Antibody Fv substitutions against a DUF3077 domain-containing protein

The target, a DUF3077 domain-containing protein: MFEKRSQPPSTFEVAATMAAIESLHGTLSMARALVVTGRAIDLAGLDREAARLCAAVACLPGDSGRALLDPLQTLTREVDLLTGCMPRP

The starting antibody Fv: VH: QVQLLESGGGLVQPGRSLRLSCAASGFTINDSLMHWVRQPPGKGLEWVSGSYPGGSEIVYADSVKGRFTISRDSAKNSLHLQMNSLRVEDTALYYCAKHSFDFYSDDPDKWNRIIWGQGTMVTVSS VL: AIRMTQSPSSLSASVGDRVTITCRASQSIILLLNWYQQKPGKAPNLLIYAARSLQSGVPSRFSGSGSGTDFTLTISSLQPEDFATYYCQQLGDYPLTFGGGTKVEIK

Folding the sequences together gives this model.
Amino acid sequence: MFEKRSQPPSTFEVAATMAAIESLHGTLSMARALVVTGRAIDLAGLDREAARLCAAVACLPGDSGRALLDPLQTLTREVDLLTGCMPRP
Amino acid sequence: QVQLLESGGGLVQPGRSLRLSCAASGFTINDSLMHWVRQPPGKGLEWVSGSYPGGSEIVYADSVKGRFTISRDSAKNSLHLQMNSLRVEDTALYYCAKHSFDFYSDDPDKWNRIIWGQGTMVTVSS
Amino acid sequence: AIRMTQSPSSLSASVGDRVTITCRASQSIILLLNWYQQKPGKAPNLLIYAARSLQSGVPSRFSGSGSGTDFTLTISSLQPEDFATYYCQQLGDYPLTFGGGTKVEIK
């Protein structure tokens, strides 16, 4: 269950970016399950979202942005791996 | 319309000081991620300093740490760069830049944006 | 600081040629890389952000690829207006270092 905001006074953009990363992790878990079952998924949309999150992190304060680098690396690697695993049209 | 206008450049001797200004229009400078980037004549770009919204975090290139200070003036809607102990190597065209990300748009064309001023020339010479 | 090695430092090419420019980071920056075009007397203009994403208004002949440490900017069919100097910039860690630049000259 996702609770209400638990942050002290902090930048709104950091919290929004972290929430979007967590949401994309969930979307990637579902996308992986669909690929395993043979369903088609829109990898271009996932790639655009991962790129969007990278651009967002670049605008965050240094310490806050650095804390998000490992989750971002996981996201981008997962999108790249899914792209490589997709059957050819 | 978002615009940035740098000023305060000029010719100064080594060891002296200079204060650059960047006037912002079309947005509130205190709400924006702002940078100084410089370019020596005929050479490449060098990032100098960045300031996060409200001055929440300030970062400098190693080459200017302890000599340069970035600051904001909310009343004038301007960004400043105080440059002390100037060296010949600081000779460059100094750009002010705004880097913004629209966290709420679902239009990819609106996600990432970087706006530059025209630059102000600083020459450090005997 | 993360060092960015950009190559070549200059090149000459004909209209219609495919041009590639590379940047290598001294450590992984994931996708946190921008590409800029700068024409003489002008401020830089963003072409590519997040290593691969084409900025709004940039012609589709420009593309970016790579991740981690190795990145490439490609111009698929060089046009006369593409005469400029190109820079990469890493945004993975401060200071936000630029590559040394690539001057592209039209034959």
């Amino acid at each position: 269950m996702f609770e209400k905001r638990s942050q002290p006074p902090s930048t709104f953009e950091v919290a929004a970016t972290m929430a979007a990363i967590e949401s994309l992790h969930g979307t990637l878990s579902m996308a992986r399950a669909l690929v395993v079952t043979g369903r088609a998924i829109d990898l271009a949309g996932l790639d655009r979202e991962a790129a969007r999150l990278c651009a967002a992190v670049a605008c965050l304060p240094g310490d806050s942005g650095r804390a998000l680098l490992d989750p971002l690396q996981t996201l981008t690697r997962e999108v790249d791996l899914l792209t490589g695993c997709m059957p050819r049209p | 319309q978002v615009q940035l206008l740098e000023s305060g450049g000029g010719l100064v001797q080594p060891g002296r000081s200079l204060r650059l200004s960047c006037a912002a229009s079309g947005f509130t400078i205190n709400d924006s991620l702002m940078h100084w980037v410089r370019q020596p004549p005929g050479k490449g770009l060098e990032w100098v300093s960045g300031s996060y919204p409200g001055g929440s975090e300030i970062v400098y290139a190693d080459s200017v740490k302890g000599r340069f200070t970035i600051s904001r003036d909310s009343a004038k809607n301007s960004l400043h760069l105080q440059m002390n102990s100037l060296r010949v190597e600081d000779t460059a065209l100094y750009y002010c830049a705004k880097h913004s990300f629209d966290f709420y748009s679902d239009d990819p064309d609106k996600w990432n944006r970087i706006i530059w001023g025209q630059g102000t020339m600083v020459t450090v010479s005997s | 600081a993360i060092r960015m090695t950009q190559s070549p430092s200059s090149l000459s090419a004909s209209v219609g040629d495919r041009v590639t420019i590379t940047c290598r980071a001294s450590q992984s920056i994931i996708l946190l890389l921008n590409w800029y075009q700068q024409k003489p007397g002008k401020a830089p203009n963003l072409l590519i952000y997040a290593a691969r994403s084409l900025q709004s208004g940039v012609p589709s002949r420009f593309s970016g690829s790579g991740s981690g440490t190795d990145f490439t900017l490609t111009i698929s069919s060089l046009q006369p207006e593409d005469f400029a100097t190109y820079y990469c910039q890493q945004l993975g860690d401060y200071p936000l270092t630029f590559g040394g630049g690539t001057k592209v000259e039209i034959k």

The site is a largely helical surface of small, nonpolar side chains, including Ala51, Cys54, Ala55, Ala58 and Cys59. Around it lie a loop at Pro61 and Gly62, a patch at Leu69 and Leu72, and charges such as Arg52, Arg66 and Asp80. Antibody residues carry H: or L: for heavy or light chain, target residues have no prefix, and numbering is sequential along each chain. All structures and binding outcomes here are computed, not measured. The reference is the best design so far, initially the starting Fv.

The first mutant combines H:Y52Q and H:F103A. H:Tyr52, in CDR-H2, hydrogen-bonds to the Leu60 backbone and rests against Leu60 and Pro61, while H:Phe103, in CDR-H3, contacts Glu13, Ala56 and Leu60. Following these substitutions, predicted binding is severely impaired, with no reliable pose. Losing two rings around Leu60 may remove too much packing, though their effects cannot be separated.

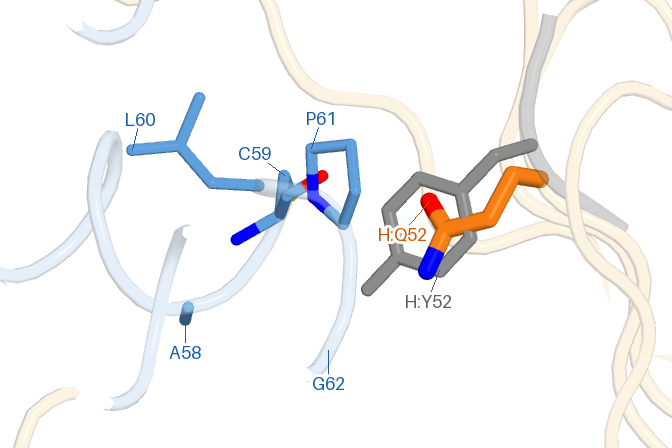
H:Y52Q near target Leu60 and Pro61, with the old side chain gray, the new one orange and target residues blue. In every panel, a dashed line is a polar contact in that particular model; the description keeps to bonds found in a majority of the models.

H:F103G removes that same phenylalanine side chain, while L:Y94F alters a CDR-L3 tyrosine with no steady contact. Against the reference, this mutant is predicted to be far weaker, and its placement is uncertain. Both mutants lacking H:Phe103 fare badly, suggesting that its ring helps anchor CDR-H3.

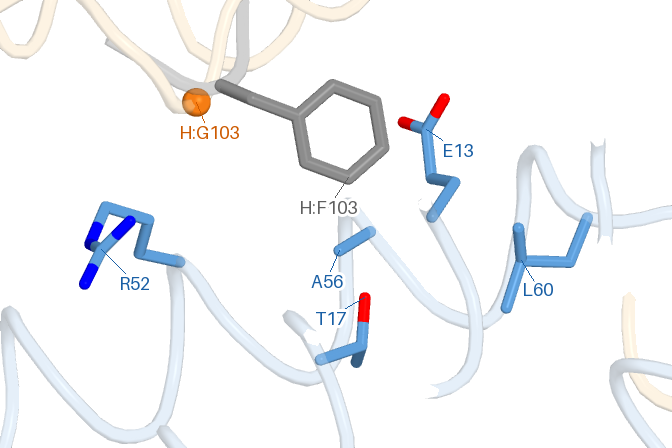
H:F103G near target Glu13, Ala56 and Leu60.

Next come L:A50F and L:D93Y. L:Ala50, in CDR-L2, sits against Ala51, and L:Asp93, in CDR-L3, forms a salt bridge with Arg66. With both substitutions in place, the modelled binder falls far short of the reference and finds no convincing orientation. Phenylalanine may crowd the helix, and tyrosine cannot supply the lost charge.

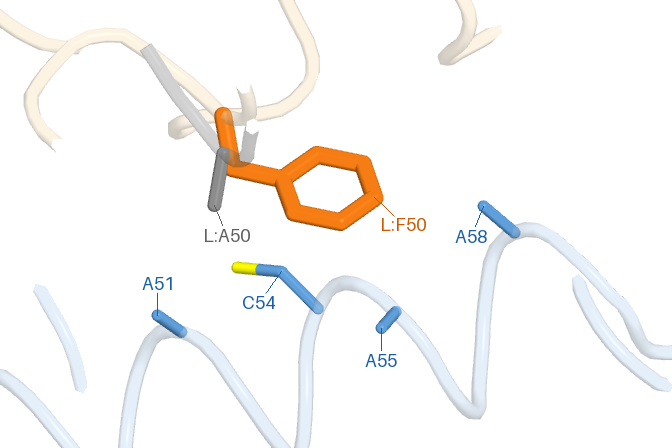
L:A50F near target Ala51, Cys54 and Ala55.

L:L32E replaces a CDR-L1 leucine touching Cys54, and L:G92Y a CDR-L3 glycine that grazes Leu69. Their predicted effect is a large reduction in binding, without a dependable pose. Burying a carboxylate on this nonpolar surface would be costly, and the tyrosine may also fit poorly.

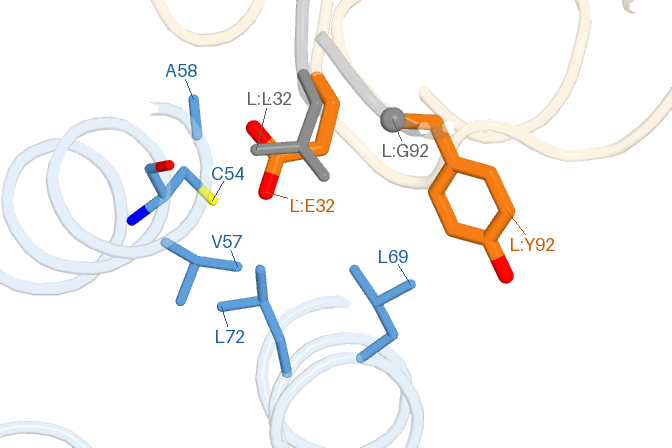
L:L32E and L:G92Y near target Cys54, Leu69 and Leu72.

H:Y104F takes the hydroxyl from a CDR-H3 tyrosine lying against Phe12, and L:S53G trims a CDR-L2 serine that brushes Ala51. The resulting complex shows impaired binding in the model. H:Phe104 leaves Phe12 and only skims Ala16 and Arg52, while L:Gly53 stays marginally in touch with Ala51. H:Phe103 also loses Glu13 and L:Tyr49 loses Ala55, so the loosening seems to spread to neighbours.

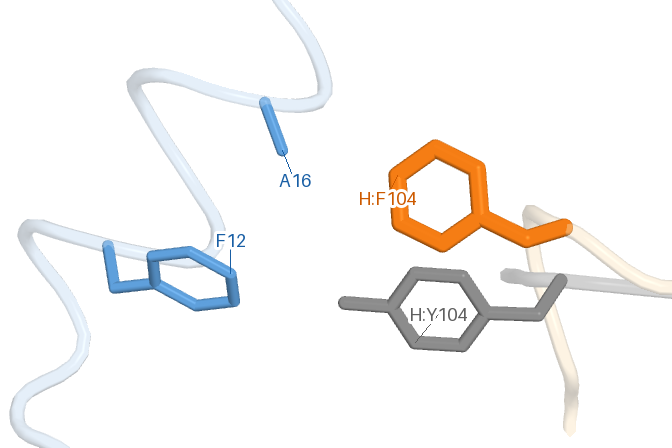
H:Y104F near target Phe12 and Ala16.

L:L32Y and L:A50L enlarge the residues touching Cys54 and Ala51, respectively. Relative to the reference, computed binding is much weaker, and no pose is trustworthy. Both residues can still make nonpolar contacts, so the likelier problem is shape and bulk against a closely approached helix.

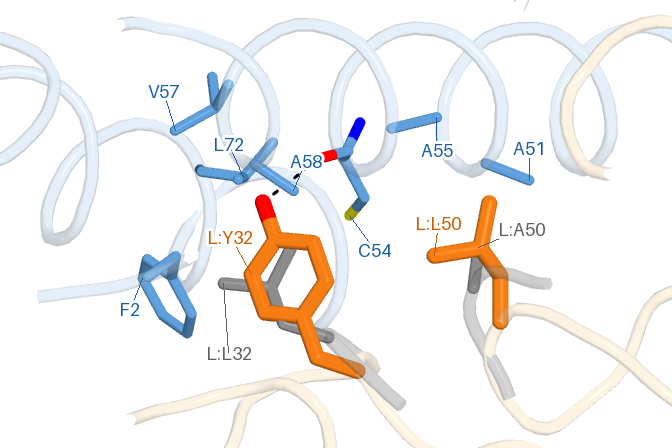
L:L32Y and L:A50L near target Ala51, Cys54 and Val57.

H:N112F replaces a CDR-H3 asparagine resting on Ala55, and L:A50F again puts a ring opposite Ala51. With this pair, the binder is expected to underperform the reference badly, and it does not dock convincingly. Every enlargement of L:Ala50 has accompanied a steep drop, which points to limited room, although none is tested alone.

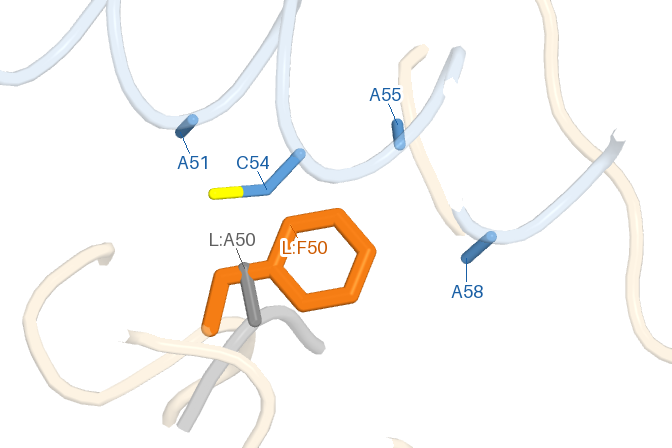
L:A50F near target Ala51, Cys54 and Ala55.

H:Y52F removes the hydroxyl from the tyrosine bonded to the Leu60 backbone, and L:L32D puts an acid in place of the leucine on Cys54. The modelled effect is a large loss of binding, with the pose unresolved. The hydrogen bond may contribute, but the aspartate is a strong suspect, since glutamate here accompanied a similar result.

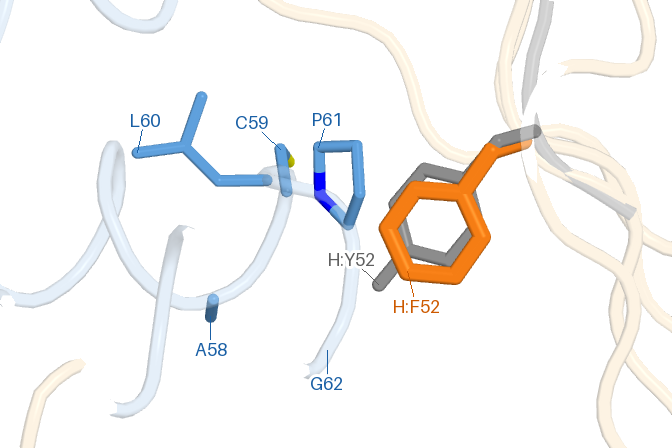
H:Y52F, laid onto the earlier design's pose, near target Leu60 and Pro61.

L:Y49I changes a framework tyrosine contacting Ala55, and L:R52N a CDR-L2 arginine salt-bridged to Asp47 and Asp80. After these changes, predicted binding is greatly impaired and no credible pose emerges. Asparagine cannot balance the acidic pair, and isoleucine may cover the helix less well than a flat ring.

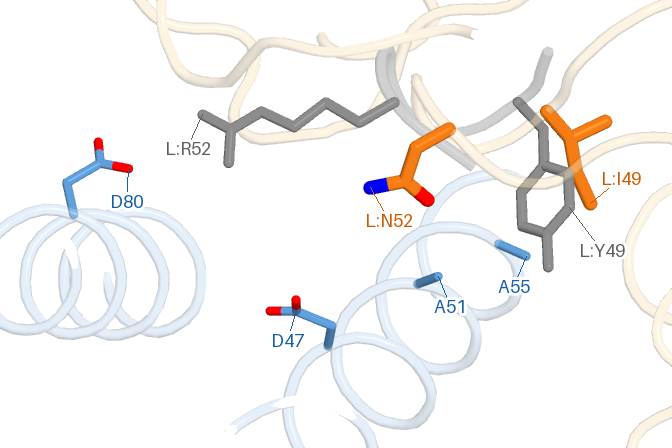
L:R52N and L:Y49I near target Asp47, Ala55 and Asp80.

Within CDR-H3, H:S100T alters a serine that grazes Cys59, and H:W111F a tryptophan lying against Arg48 and Arg52. Compared with the reference, this mutant is predicted to be stronger, and both substitutions are carried forward. H:Thr100 makes no steady contact, while H:Phe111 keeps Arg52. H:Pro108 now meets Arg48, and L:Leu32 reaches Leu72. The smaller ring may let the Fv settle closer, though the threonine could also shape the loop.

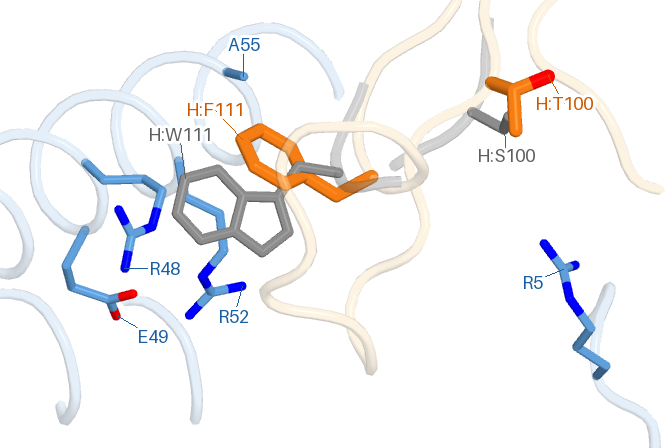
H:W111F and H:S100T near target Arg48, Arg52 and Ala55.

On this new reference, H:Y52S shortens the tyrosine at Leu60 and Pro61, and H:P108D replaces the proline on Arg48. With these in place, the binder is predicted to fall well behind, lacking a reliable pose. An aspartate near an arginine looks attractive, but losing proline may unsettle CDR-H3, and the serine's share is unclear.

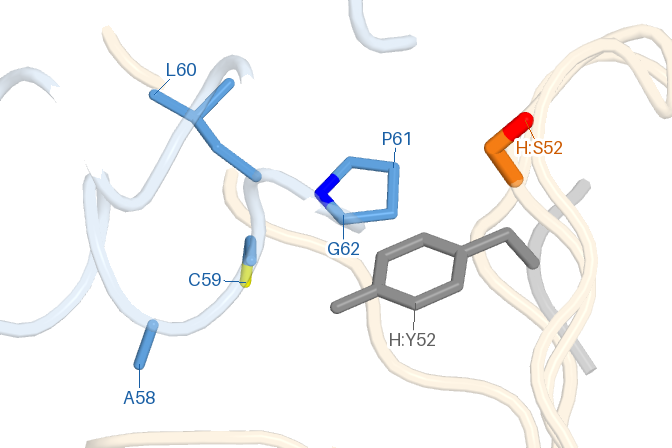
H:Y52S near target Leu60 and Pro61.

H:Y52E changes the same tyrosine, while H:P53G removes the adjacent proline, which contacts Pro8 and Pro9. The computed effect is a steep reduction in binding, with no settled orientation. Glycine probably loosens CDR-H2, and glutamate adds charge to a loop whose H:Glu57 already faces the acidic target region around Asp63.

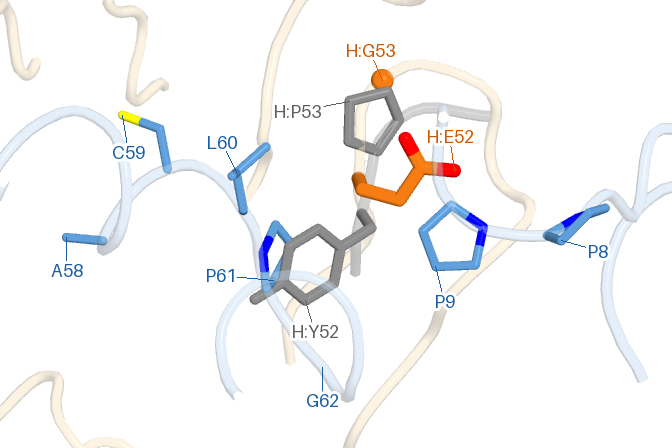
H:Y52E and H:P53G near target Pro8, Pro9, Leu60 and Pro61.

H:Y52S returns, again replacing the tyrosine on Leu60 and Pro61, now with L:G92L at the glycine grazing Leu69. Following this pair, the complex shows improved predicted binding and becomes the reference. The pose shifts: L:Leu92 packs against Leu69, H:Ser52 has no steady contact, and H:Leu33 picks up Pro61. H:Glu57 leaves Pro61 and moves its hydrogen bond from the Gly62 backbone to that of Asp63, close to a like charge, while H:Phe103 loses Leu60. The new nonpolar contact plausibly helps. H:Tyr52 is dispensable in this setting, so the earlier losses may owe much to the accompanying substitutions.

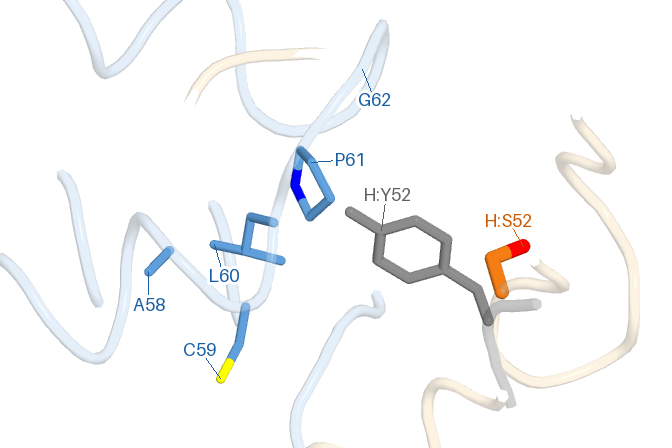
H:Y52S near target Leu60, Pro61 and Gly62.

H:R113G removes a CDR-H3 arginine with no steady contact, and L:R52L replaces the arginine paired with Asp80. Against the reference, predicted binding is weaker. Neither new residue holds on to the target. The lost salt bridge is the simplest explanation, though glycine could also destabilise the loop.

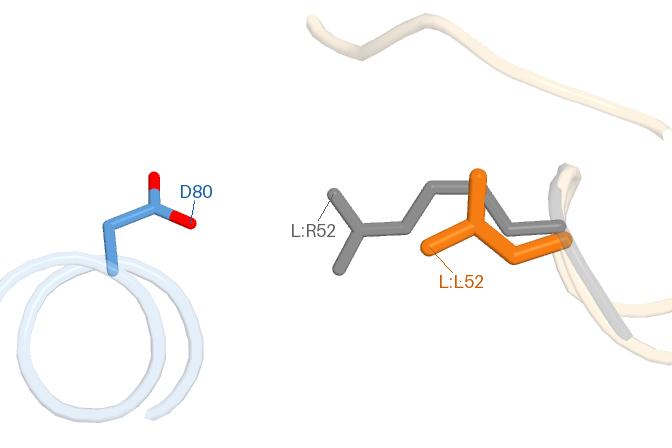
L:R52L near target Asp80.

H:F27I changes a CDR-H1 residue without steady target contact, and H:T100S reverts a threonine that now brushes Cys59. With both in place, the modelled binder roughly matches the reference, which is retained. H:Ile27 makes no steady contact, H:Ser100 still brushes Cys59, and L:Ile30 gains Thr76. This hints that H:W111F mattered more than H:S100T earlier, without isolating it.

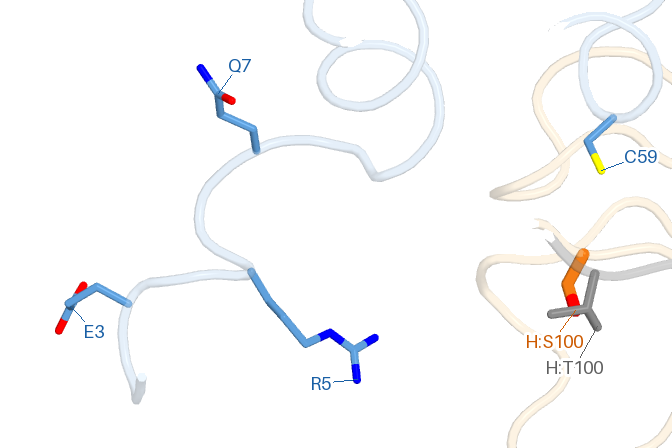
H:T100S near target Arg5 and Cys59.

The best design carries H:Y52S, H:S100T, H:W111F and L:G92L. It is predicted to bind far better than the start, with moderate confidence in the interface.

Its sequence: VH: QVQLLESGGGLVQPGRSLRLSCAASGFTINDSLMHWVRQPPGKGLEWVSGSSPGGSEIVYADSVKGRFTISRDSAKNSLHLQMNSLRVEDTALYYCAKHTFDFYSDDPDKFNRIIWGQGTMVTVSS VL: AIRMTQSPSSLSASVGDRVTITCRASQSIILLLNWYQQKPGKAPNLLIYAARSLQSGVPSRFSGSGSGTDFTLTISSLQPEDFATYYCQQLLDYPLTFGGGTKVEIK

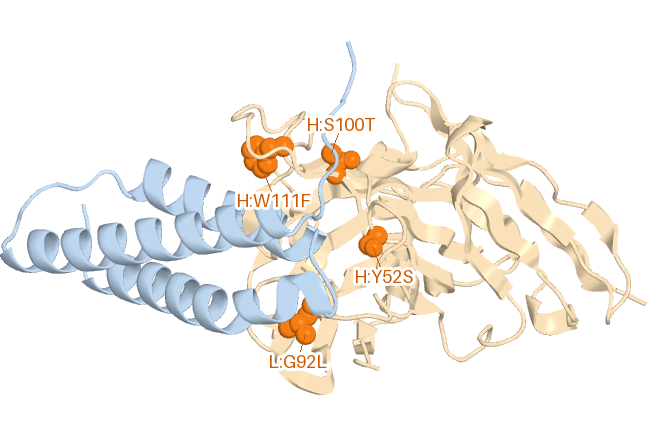
The final complex, with the target pale blue, the binder pale orange and side chains that differ from the start shown as orange spheres.

The predictions favor close, nonpolar packing on the central helix, with the caveat that every substitution was tested in a pair. They favor aromatic H:Phe101 and H:Phe103 around Ala56, H:Phe111 against Arg52, and L:Tyr49 over Ala55. The light chain seems to need a small residue at L:50, an uncharged aliphatic one at L:32 facing Cys54 and Leu72, and benefits from leucine at L:92 against Leu69 when paired with H:Ser52. At the rim, the models favor keeping L:Arg52 opposite Asp80 and L:Asp93 opposite Arg66. They argue against acids or a ring at L:32, bulk at L:50, stripping H:Phe103, and replacing the loop prolines H:Pro53 and H:Pro108.